Researcher: The target is the bacillithiol system redox-active protein YtxJ from Flavobacteriaceae.

Target sequence: MGFFDKFLKADEDTSKTPKKSIDWLEVKKVNDVETILETSKRQTAIVFKHSTRCPVSRMALNRFEAEADFDNSQVAFFFLDLIQYREVSNLIAEKFQVTHQSPQIIILQNQKIIGHFSHHEIQAEVVADLIN

Starting nanobody, numbered sequentially along the chain: QVQLVESGGGLVQAGGSLRLSCAASESIDNFLFMGWFRQAPGPEREFVATILIRRDKPYYRNSVKGRFTISRDNAKNTVYLQMNNMKPEDTAVYYCAASKGSALGSAESADYWGQGTQVTVSS

Computed backbone of the complex, before any changes:
């Protein structure tokens, strides 16, 4: 079950307008957490925590990428491989006071957490509604 | 501590309408989402509707779209669920829920729960 089941408008808009792709900034080191916070002062920072060993996480990532249509000047996207970089994932949970989930999106503005979505709740439309 | 109190449950004939209320013990502006879940006989509470409080933006389970409406009254710290054209499959205990940081799309995302109110739809 999910309240996020809807038709994608992209098929109705068969014009040649390219869909914006996400320019992921990789999060690999503890210091990258400070980069996320600093970036959030000027852009909405979206941190996607992905498990490379979990099909649910892959499906969520693929769906988010397919449905996302965000202005790169207003939103910065950060990608964390939570299997490879467990220390960074643990720091994010501790520092941001958000219980770890996989997959999970954490959304920051002005160094504050404004929301976090996990599993099937990760929907580009809901994220867009939250940040606007 | 946060309390959520549901009211408005009862018996209604198929095709009828019912309005549920959920009064919060604090300002609903303190929550990110508020919403409604329901539990028919079985183990799980299923999502019905949620509202993103700051944007007044509702989200619905597909089977209730067009029939149910979630709304709020900030002065009364209350969220409502207007249920129209009700069907026997809507029979359940309805629970109010709230979250301070999560999307409230599953029962696991709720930070607070009400006690529940029974809704029964007869044919």
């Amino acid at each position: 079950m999910g309240f996020f089941d809807k038709f994608l408008k992209a098929d109705e808009d068969t014009s040649k307008t390219p869909k914006k792709s996400i320019d992921w900034l990789e999060v690999k080191k503890v210091n990258d957490v400070e980069t996320i916070l600093e970036t959030s002062k000027r852009q909405t920072a979206i941190v996607f925590k992905h498990s490379t060993r979990c099909p649910v996480s892959r499906m969520a990532l693929n769906r988010f990428e397919a449905e996302a249509d965000f202005d790169n000047s207003q939103v910065a996207f950060f990608f964390l491989d939570l299997i490879q970089y467990r220390e960074v994932s643990n720091l994010i949970a501790e520092k941001f006071q958000v219980t770890h989930q996989s997959p999970q999106i954490i959304i920051l503005q002005n160094q504050k957490i404004i929301g976090h979505f996990s599993h099937h709740e990760i929907q580009a439309e809901v994220v867009a509604d939250l940040i606007n | 501590q946060v309390q959520l109190v549901e009211s408005g449950g009862g018996l209604v004939q198929a095709g009828g309408s019912l309005r549920l209320s959920c009064a919060a013990s604090e300002s609903i502006d303190n929550f990110l989402f508020m919403g409604w879940f329901r539990q028919a006989p079985g183990p799980e509470r299923e999502f019905v509707a949620t509202i993103l409080i700051r944007r007044d933006k509702p989200y619905y389970r597909n089977s209730v779209k067009g029939r149910f409406t979630i709304s709020r009254d900030n002065a009364k710290n209350t969220v409502y669920l207007q249920m129209n054209n009700m069907k026997p499959e809507d029979t359940a205990v309805y629970y109010c829920a709230a979250s301070k940081g999560s999307a409230l799309g599953s029962a696991e995302s709720a930070d607070y729960w009400g006690q529940g109110t029974q809704v029964t739809v007869s044919s």

Modeller: All structures and binding outcomes here are computed predictions, not experimental measurements.

Researcher: What does R55K do in the binder's CDR2?

Modeller: Arg55 hydrogen-bonds to the backbone of target Asp129 and rests against Asn132. The mutation is predicted to be tolerated, with essentially no change. Lys55 bonds to the Asn132 backbone instead, so one polar contact may simply replace another. The starting design remains the running best.

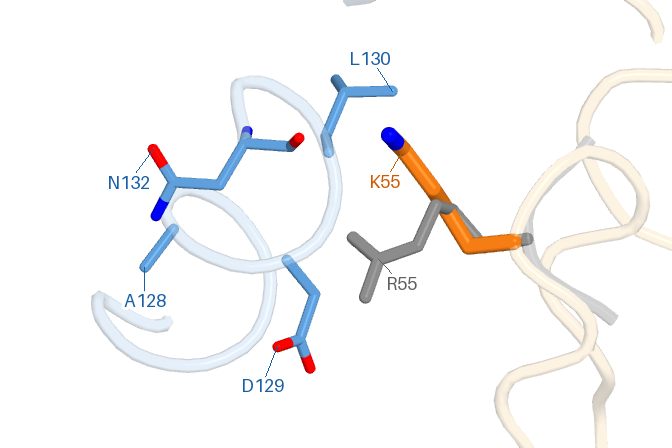
R55K near target Asp129 and Asn132, with the old side chain gray, the new one orange and target residues blue. These views use one predicted model apiece and draw its polar contacts as dashes; a bond that most other predictions lack is treated as absent in the text.

Researcher: What about R54A in CDR2 with G105A in CDR3?

Modeller: Arg54 grazes target Leu130, and the Gly105 backbone hydrogen-bonds to target His120 and Glu121. The pair is predicted to be damaging. Ala54 makes no lasting contact, while Ala105 bonds to and touches Glu121 but loses His120. Either loss could matter.

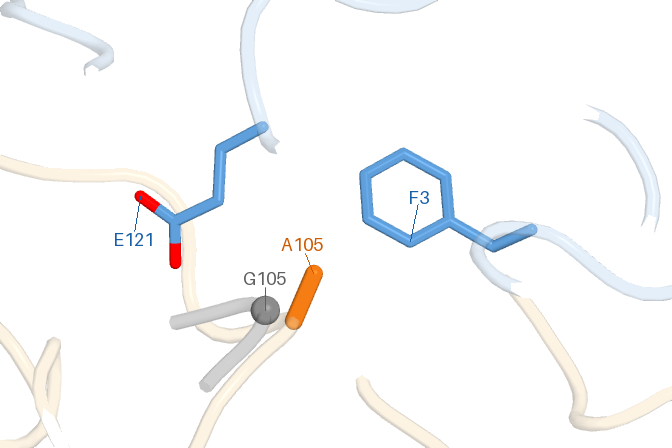
G105A with target Phe3 and Glu121.

Researcher: And F33I in CDR1 with G105H?

Modeller: Phe33 brushes target Phe117 and Val126, while Gly105 holds His120 and Glu121 through its backbone. This design is predicted to be severely damaging, with no reliable binding arrangement. The Phe33 ring may support the interface, or histidine may fit poorly at 105.

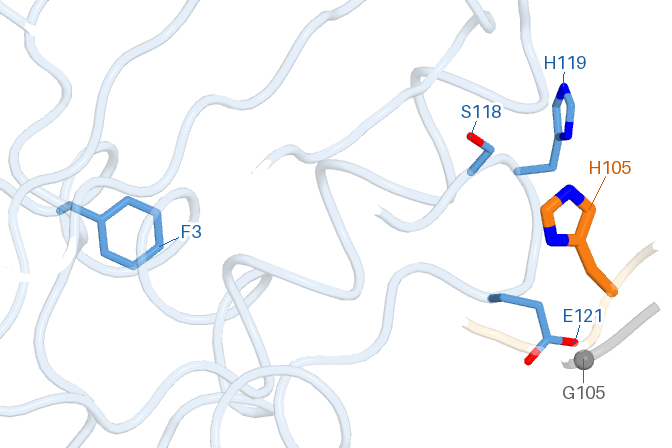
G105H with target Phe3, Ser118, His119 and Glu121.

Researcher: How do S102K and G105M fare in CDR3?

Modeller: Ser102 only skims target His116 and Glu121, and Gly105 makes those same backbone bonds. Together the mutations are predicted to be strongly advantageous, giving a new running best. Lys102 lies against His116, and Met105 keeps both bonds while nestling against Glu121. Elsewhere, binder Phe33 settles onto target Phe117, though binder Gly101 loses a hydrogen bond to His116. Long, flexible side chains probably add contact surface, and lysine may suit the nearby acidic Glu121, but neither mutation can take sole credit.

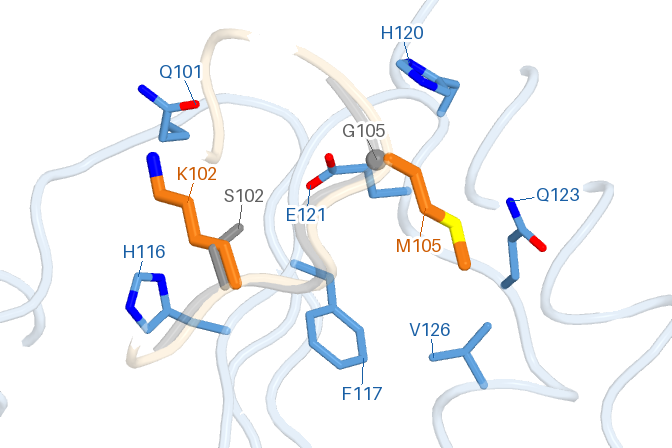
G105M and S102K with target His116, Phe117, His120 and Glu121.

Researcher: From that design, what do F33A and R55F do?

Modeller: Phe33 sits against target Phe117, and Arg55 now bonds to the backbones of both Asp129 and Asn132. The combination is predicted to be very damaging, and its placement on the target is uncertain. Alanine gives up an aromatic contact and phenylalanine's ring cannot make those hydrogen bonds, so either could be responsible.

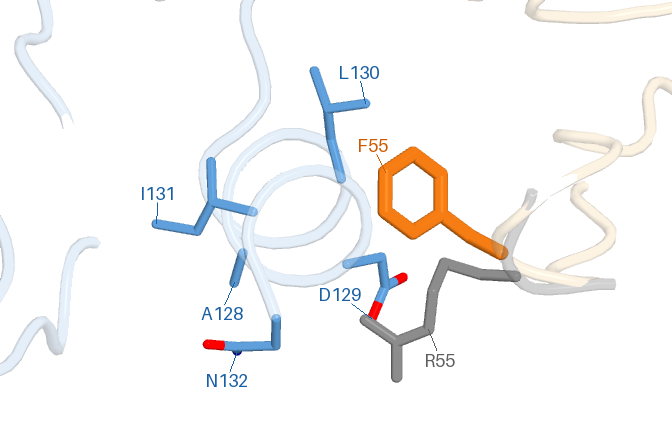
R55F, overlaid on the earlier design's pose, with target Asp129, Leu130 and Asn132.

Researcher: What about Y59T in CDR2, with G101Y and S109T in CDR3?

Modeller: Tyr59 leans on target Val126 and hydrogen-bonds to Asp129. Gly101 pairs backbone to backbone with His116, and Ser109 bonds to Glu121. The trio is predicted to be highly damaging, with no dependable fit. Threonine may be too short to replace Tyr59, though added bulk at 101 or 109 could also interfere.

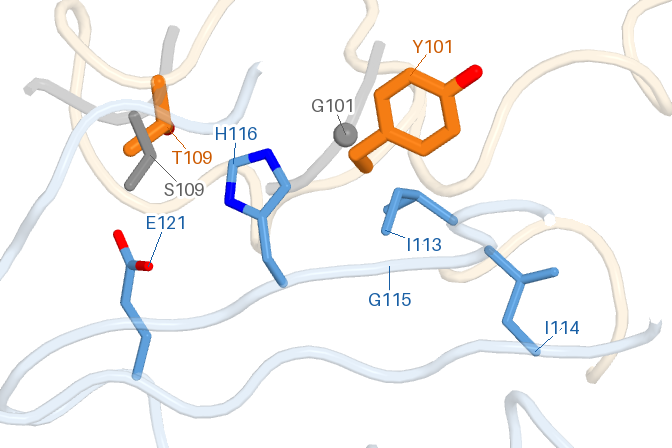
G101Y and S109T with target Ile113, Ile114, Gly115, His116 and Glu121.

Researcher: And R55L with S106K in CDR3?

Modeller: Arg55 bonds to the target backbone at Asp129 and Asn132, while Ser106 grips Glu121 through both backbone and hydroxyl. This pairing is predicted to be severely damaging, leaving no trustworthy complex. Leucine's side chain cannot hydrogen-bond, and lysine, despite its complementary charge, may be too long to reproduce serine's grip.

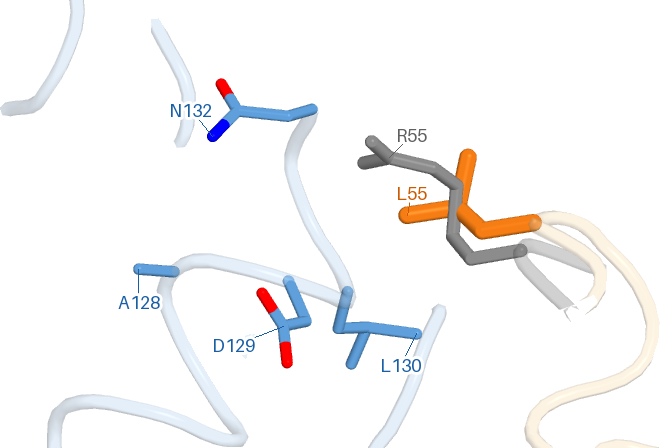
R55L with target Ala128, Asp129, Leu130 and Asn132.

Researcher: What happens with L52N in CDR2 and L104R in CDR3?

Modeller: Leu52 rests on Asp129 and Leu130 in the target's helix, and Leu104 only grazes Glu121. These mutations are predicted to be very damaging, and no convincing arrangement emerges. Losing the hydrophobic contact with Leu130 is a plausible cause, but Arg104 may contribute.

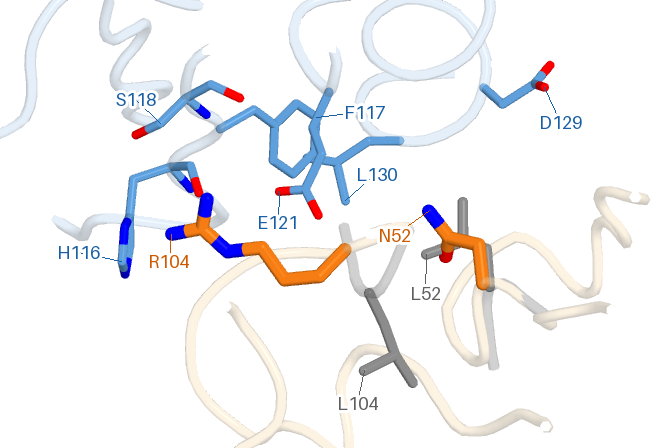
L104R and L52N, overlaid on the earlier design's pose, with target Phe117, Glu121, Asp129 and Leu130.

Researcher: How about R55H, Y59L and S106L?

Modeller: Arg55 bonds to target Asp129 and Asn132, Tyr59 to Asp129, and Ser106 to Glu121. The set is predicted to be heavily damaging, with the binder's position unresolved. Both leucines remove hydroxyls that serve acidic partners, and histidine has less reach than arginine, so several losses may add up.

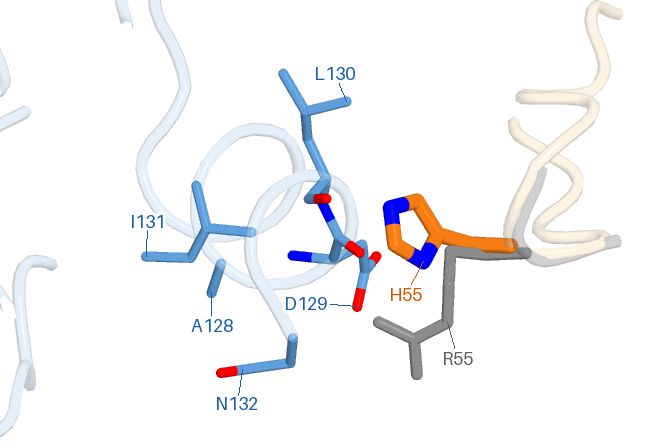
R55H, overlaid on the earlier design's pose, with target Asp129, Leu130 and Asn132.

Researcher: And R54A and Y59S, with A103R in CDR3?

Modeller: In the running best, Arg54 bonds to the backbone of target Leu130, Tyr59 contacts Val126 and Asp129, and Ala103 tucks against Phe117 and Glu121. This design is predicted to be severely damaging, without a credible docking arrangement. The shortened side chains probably miss their partners, and arginine may crowd alanine's niche.

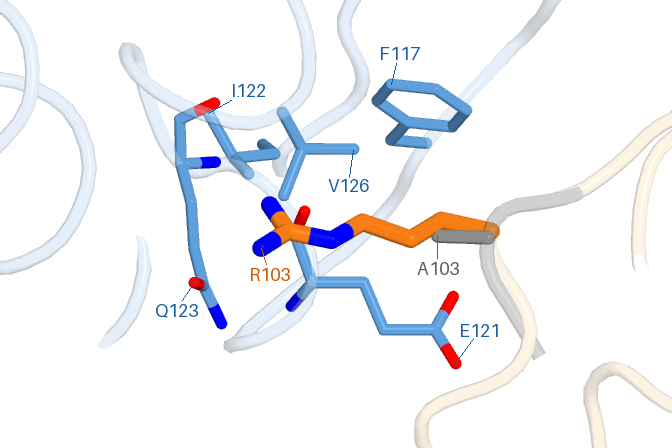
A103R, overlaid on the earlier design's pose, with target Phe117, Glu121, Gln123 and Val126.

Researcher: What does Y59I do alone?

Modeller: Tyr59 lies against target Val126 and hydrogen-bonds to Asp129. This single mutation is predicted to be highly damaging, leaving no reliable fit. Isoleucine is hydrophobic but has neither ring nor hydroxyl. Tyrosine's combination of reach, flat surface and hydrogen bonding seems important, which also fits the designs carrying threonine, leucine or serine here.

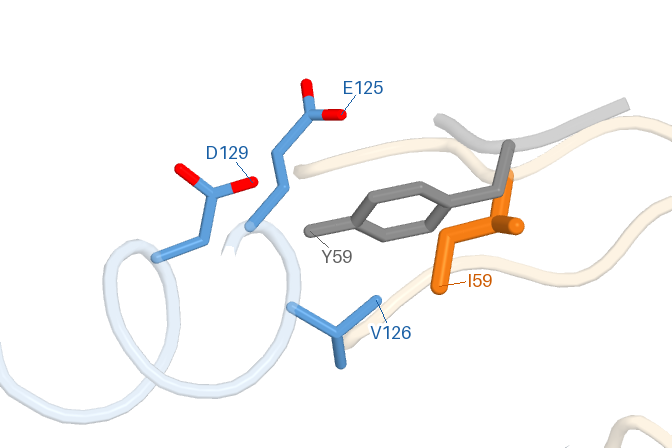
Y59I with target Glu125, Val126 and Asp129.

Researcher: What about R55K, now alongside Lys102 and Met105?

Modeller: Here Arg55 bonds to the backbones of target Asp129 and Asn132 and rests against the latter. The mutation is predicted to be advantageous and joins the running best. Lys55 keeps only the Asn132 backbone bond, so the contacts don't explain the gain. The same swap made no difference earlier, suggesting that its value depends on the rest of the binder.

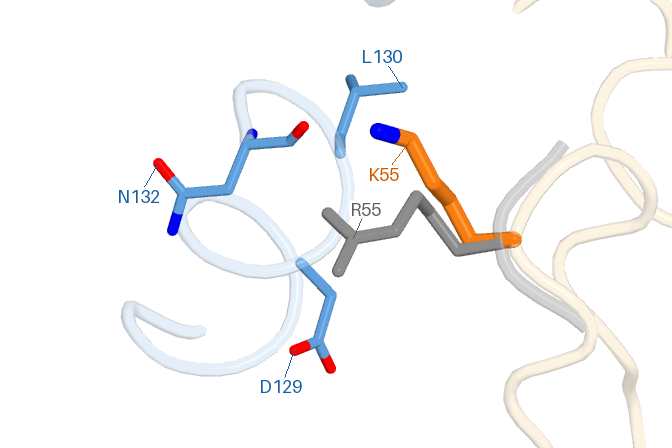
R55K, with the old binder overlaid on the new pose, near target Asp129, Leu130 and Asn132.

Researcher: And D29S in CDR1?

Modeller: Asp29 has no lasting contact with the target. Its replacement is predicted to be tolerated, with no appreciable change. Ser29 makes no steady contact either, which probably explains the indifference. The running best keeps Asp29.

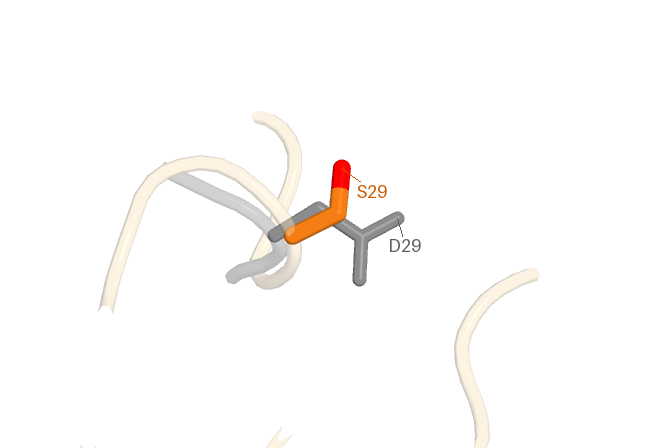
D29S, with no target residue close enough to be drawn.

Researcher: What if D29S comes with G101L and A107P in CDR3?

Modeller: Neither Asp29 nor Ala107 steadily touches the target, while Gly101 pairs with the His116 backbone. The combination is predicted to be advantageous, and all three enter the running best. Leu101 preserves that pairing and lies along the target strand at Ile113, Ile114, Gly115 and His116, while Ser29 and Pro107 stay out of contact. The added hydrophobic contact is the likeliest cause, although proline could help by stiffening the loop.

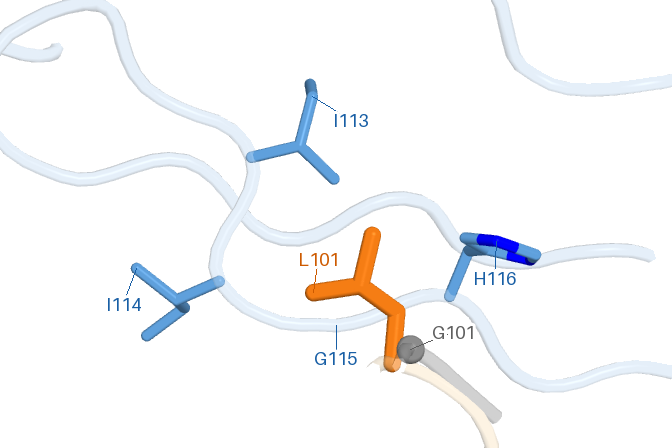
G101L with target Ile113, Ile114, Gly115 and His116.

Researcher: How do L101F and K102D fare?

Modeller: Leu101 covers the target strand from Ile113 to His116, and Lys102 rests on His116. The pair is predicted to be strongly damaging. Phe101 keeps the backbone pairing and touches Ile113 and His116, but loses Ile114 and Gly115. Asp102 puts a negative charge near target Glu121. Repulsion and a poorer fit may both contribute.

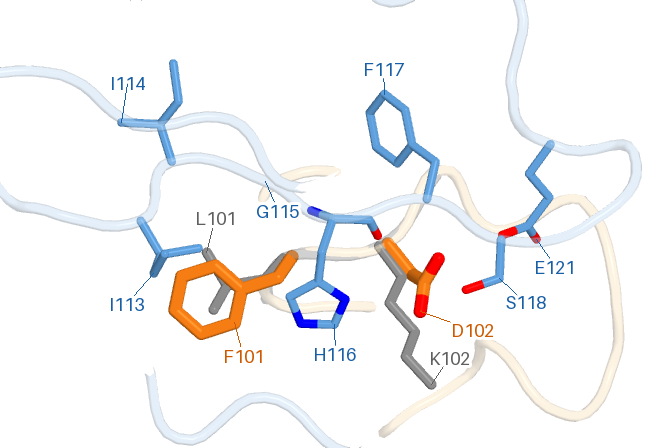
L101F and K102D with target Ile113, Ile114, Gly115, His116 and Glu121.

Researcher: Which design is best overall?

Modeller: The one carrying D29S, R55K, G101L, S102K, G105M and A107P. It is predicted to be far better than the start, with a confidently modelled interface.

Its sequence is: QVQLVESGGGLVQAGGSLRLSCAASESISNFLFMGWFRQAPGPEREFVATILIRKDKPYYRNSVKGRFTISRDNAKNTVYLQMNNMKPEDTAVYYCAASKLKALMSPESADYWGQGTQVTVSS

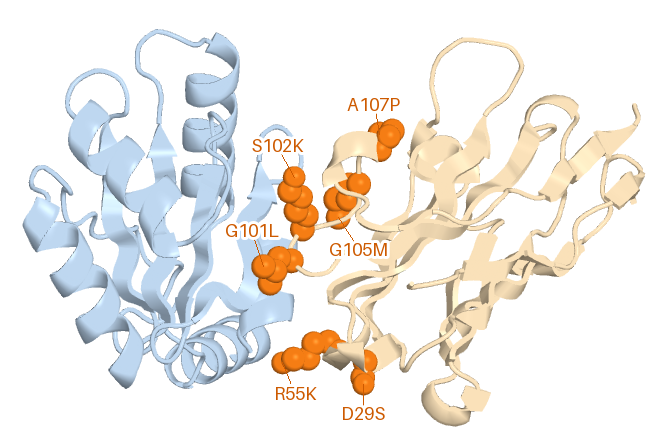
The whole final complex, with the target pale blue, the binder pale orange and side chains that differ from the start as orange spheres.

Researcher: What does this target want from a binder?

Modeller: Along the target's strand, the predictions favor leucine at binder position 101, paired with the His116 backbone, and Lys102 against His116. Aromatic Phe33 and small Ala103 meet target Phe117. Target Glu121 is held by flexible Met105 and the small hydroxyl-bearing Ser106 and Ser109.

At the target's helix, they favor Tyr59 spanning Val126 and Asp129, hydrophobic Leu52 against Leu130, and Lys57 forming salt bridges with Glu125 and Asp129. Long, basic Arg54 and Lys55 reach the target backbone at Leu130 and Asn132.

Replacing Tyr59 is the clearest thing to avoid. With less certainty, because those mutations come in groups, the predictions also disfavor an acid at 102, aromatic rings at 101, large side chains at 103 or 106, a polar residue at 52, shrinking Phe33, and losing the basic side chains at 54 and 55.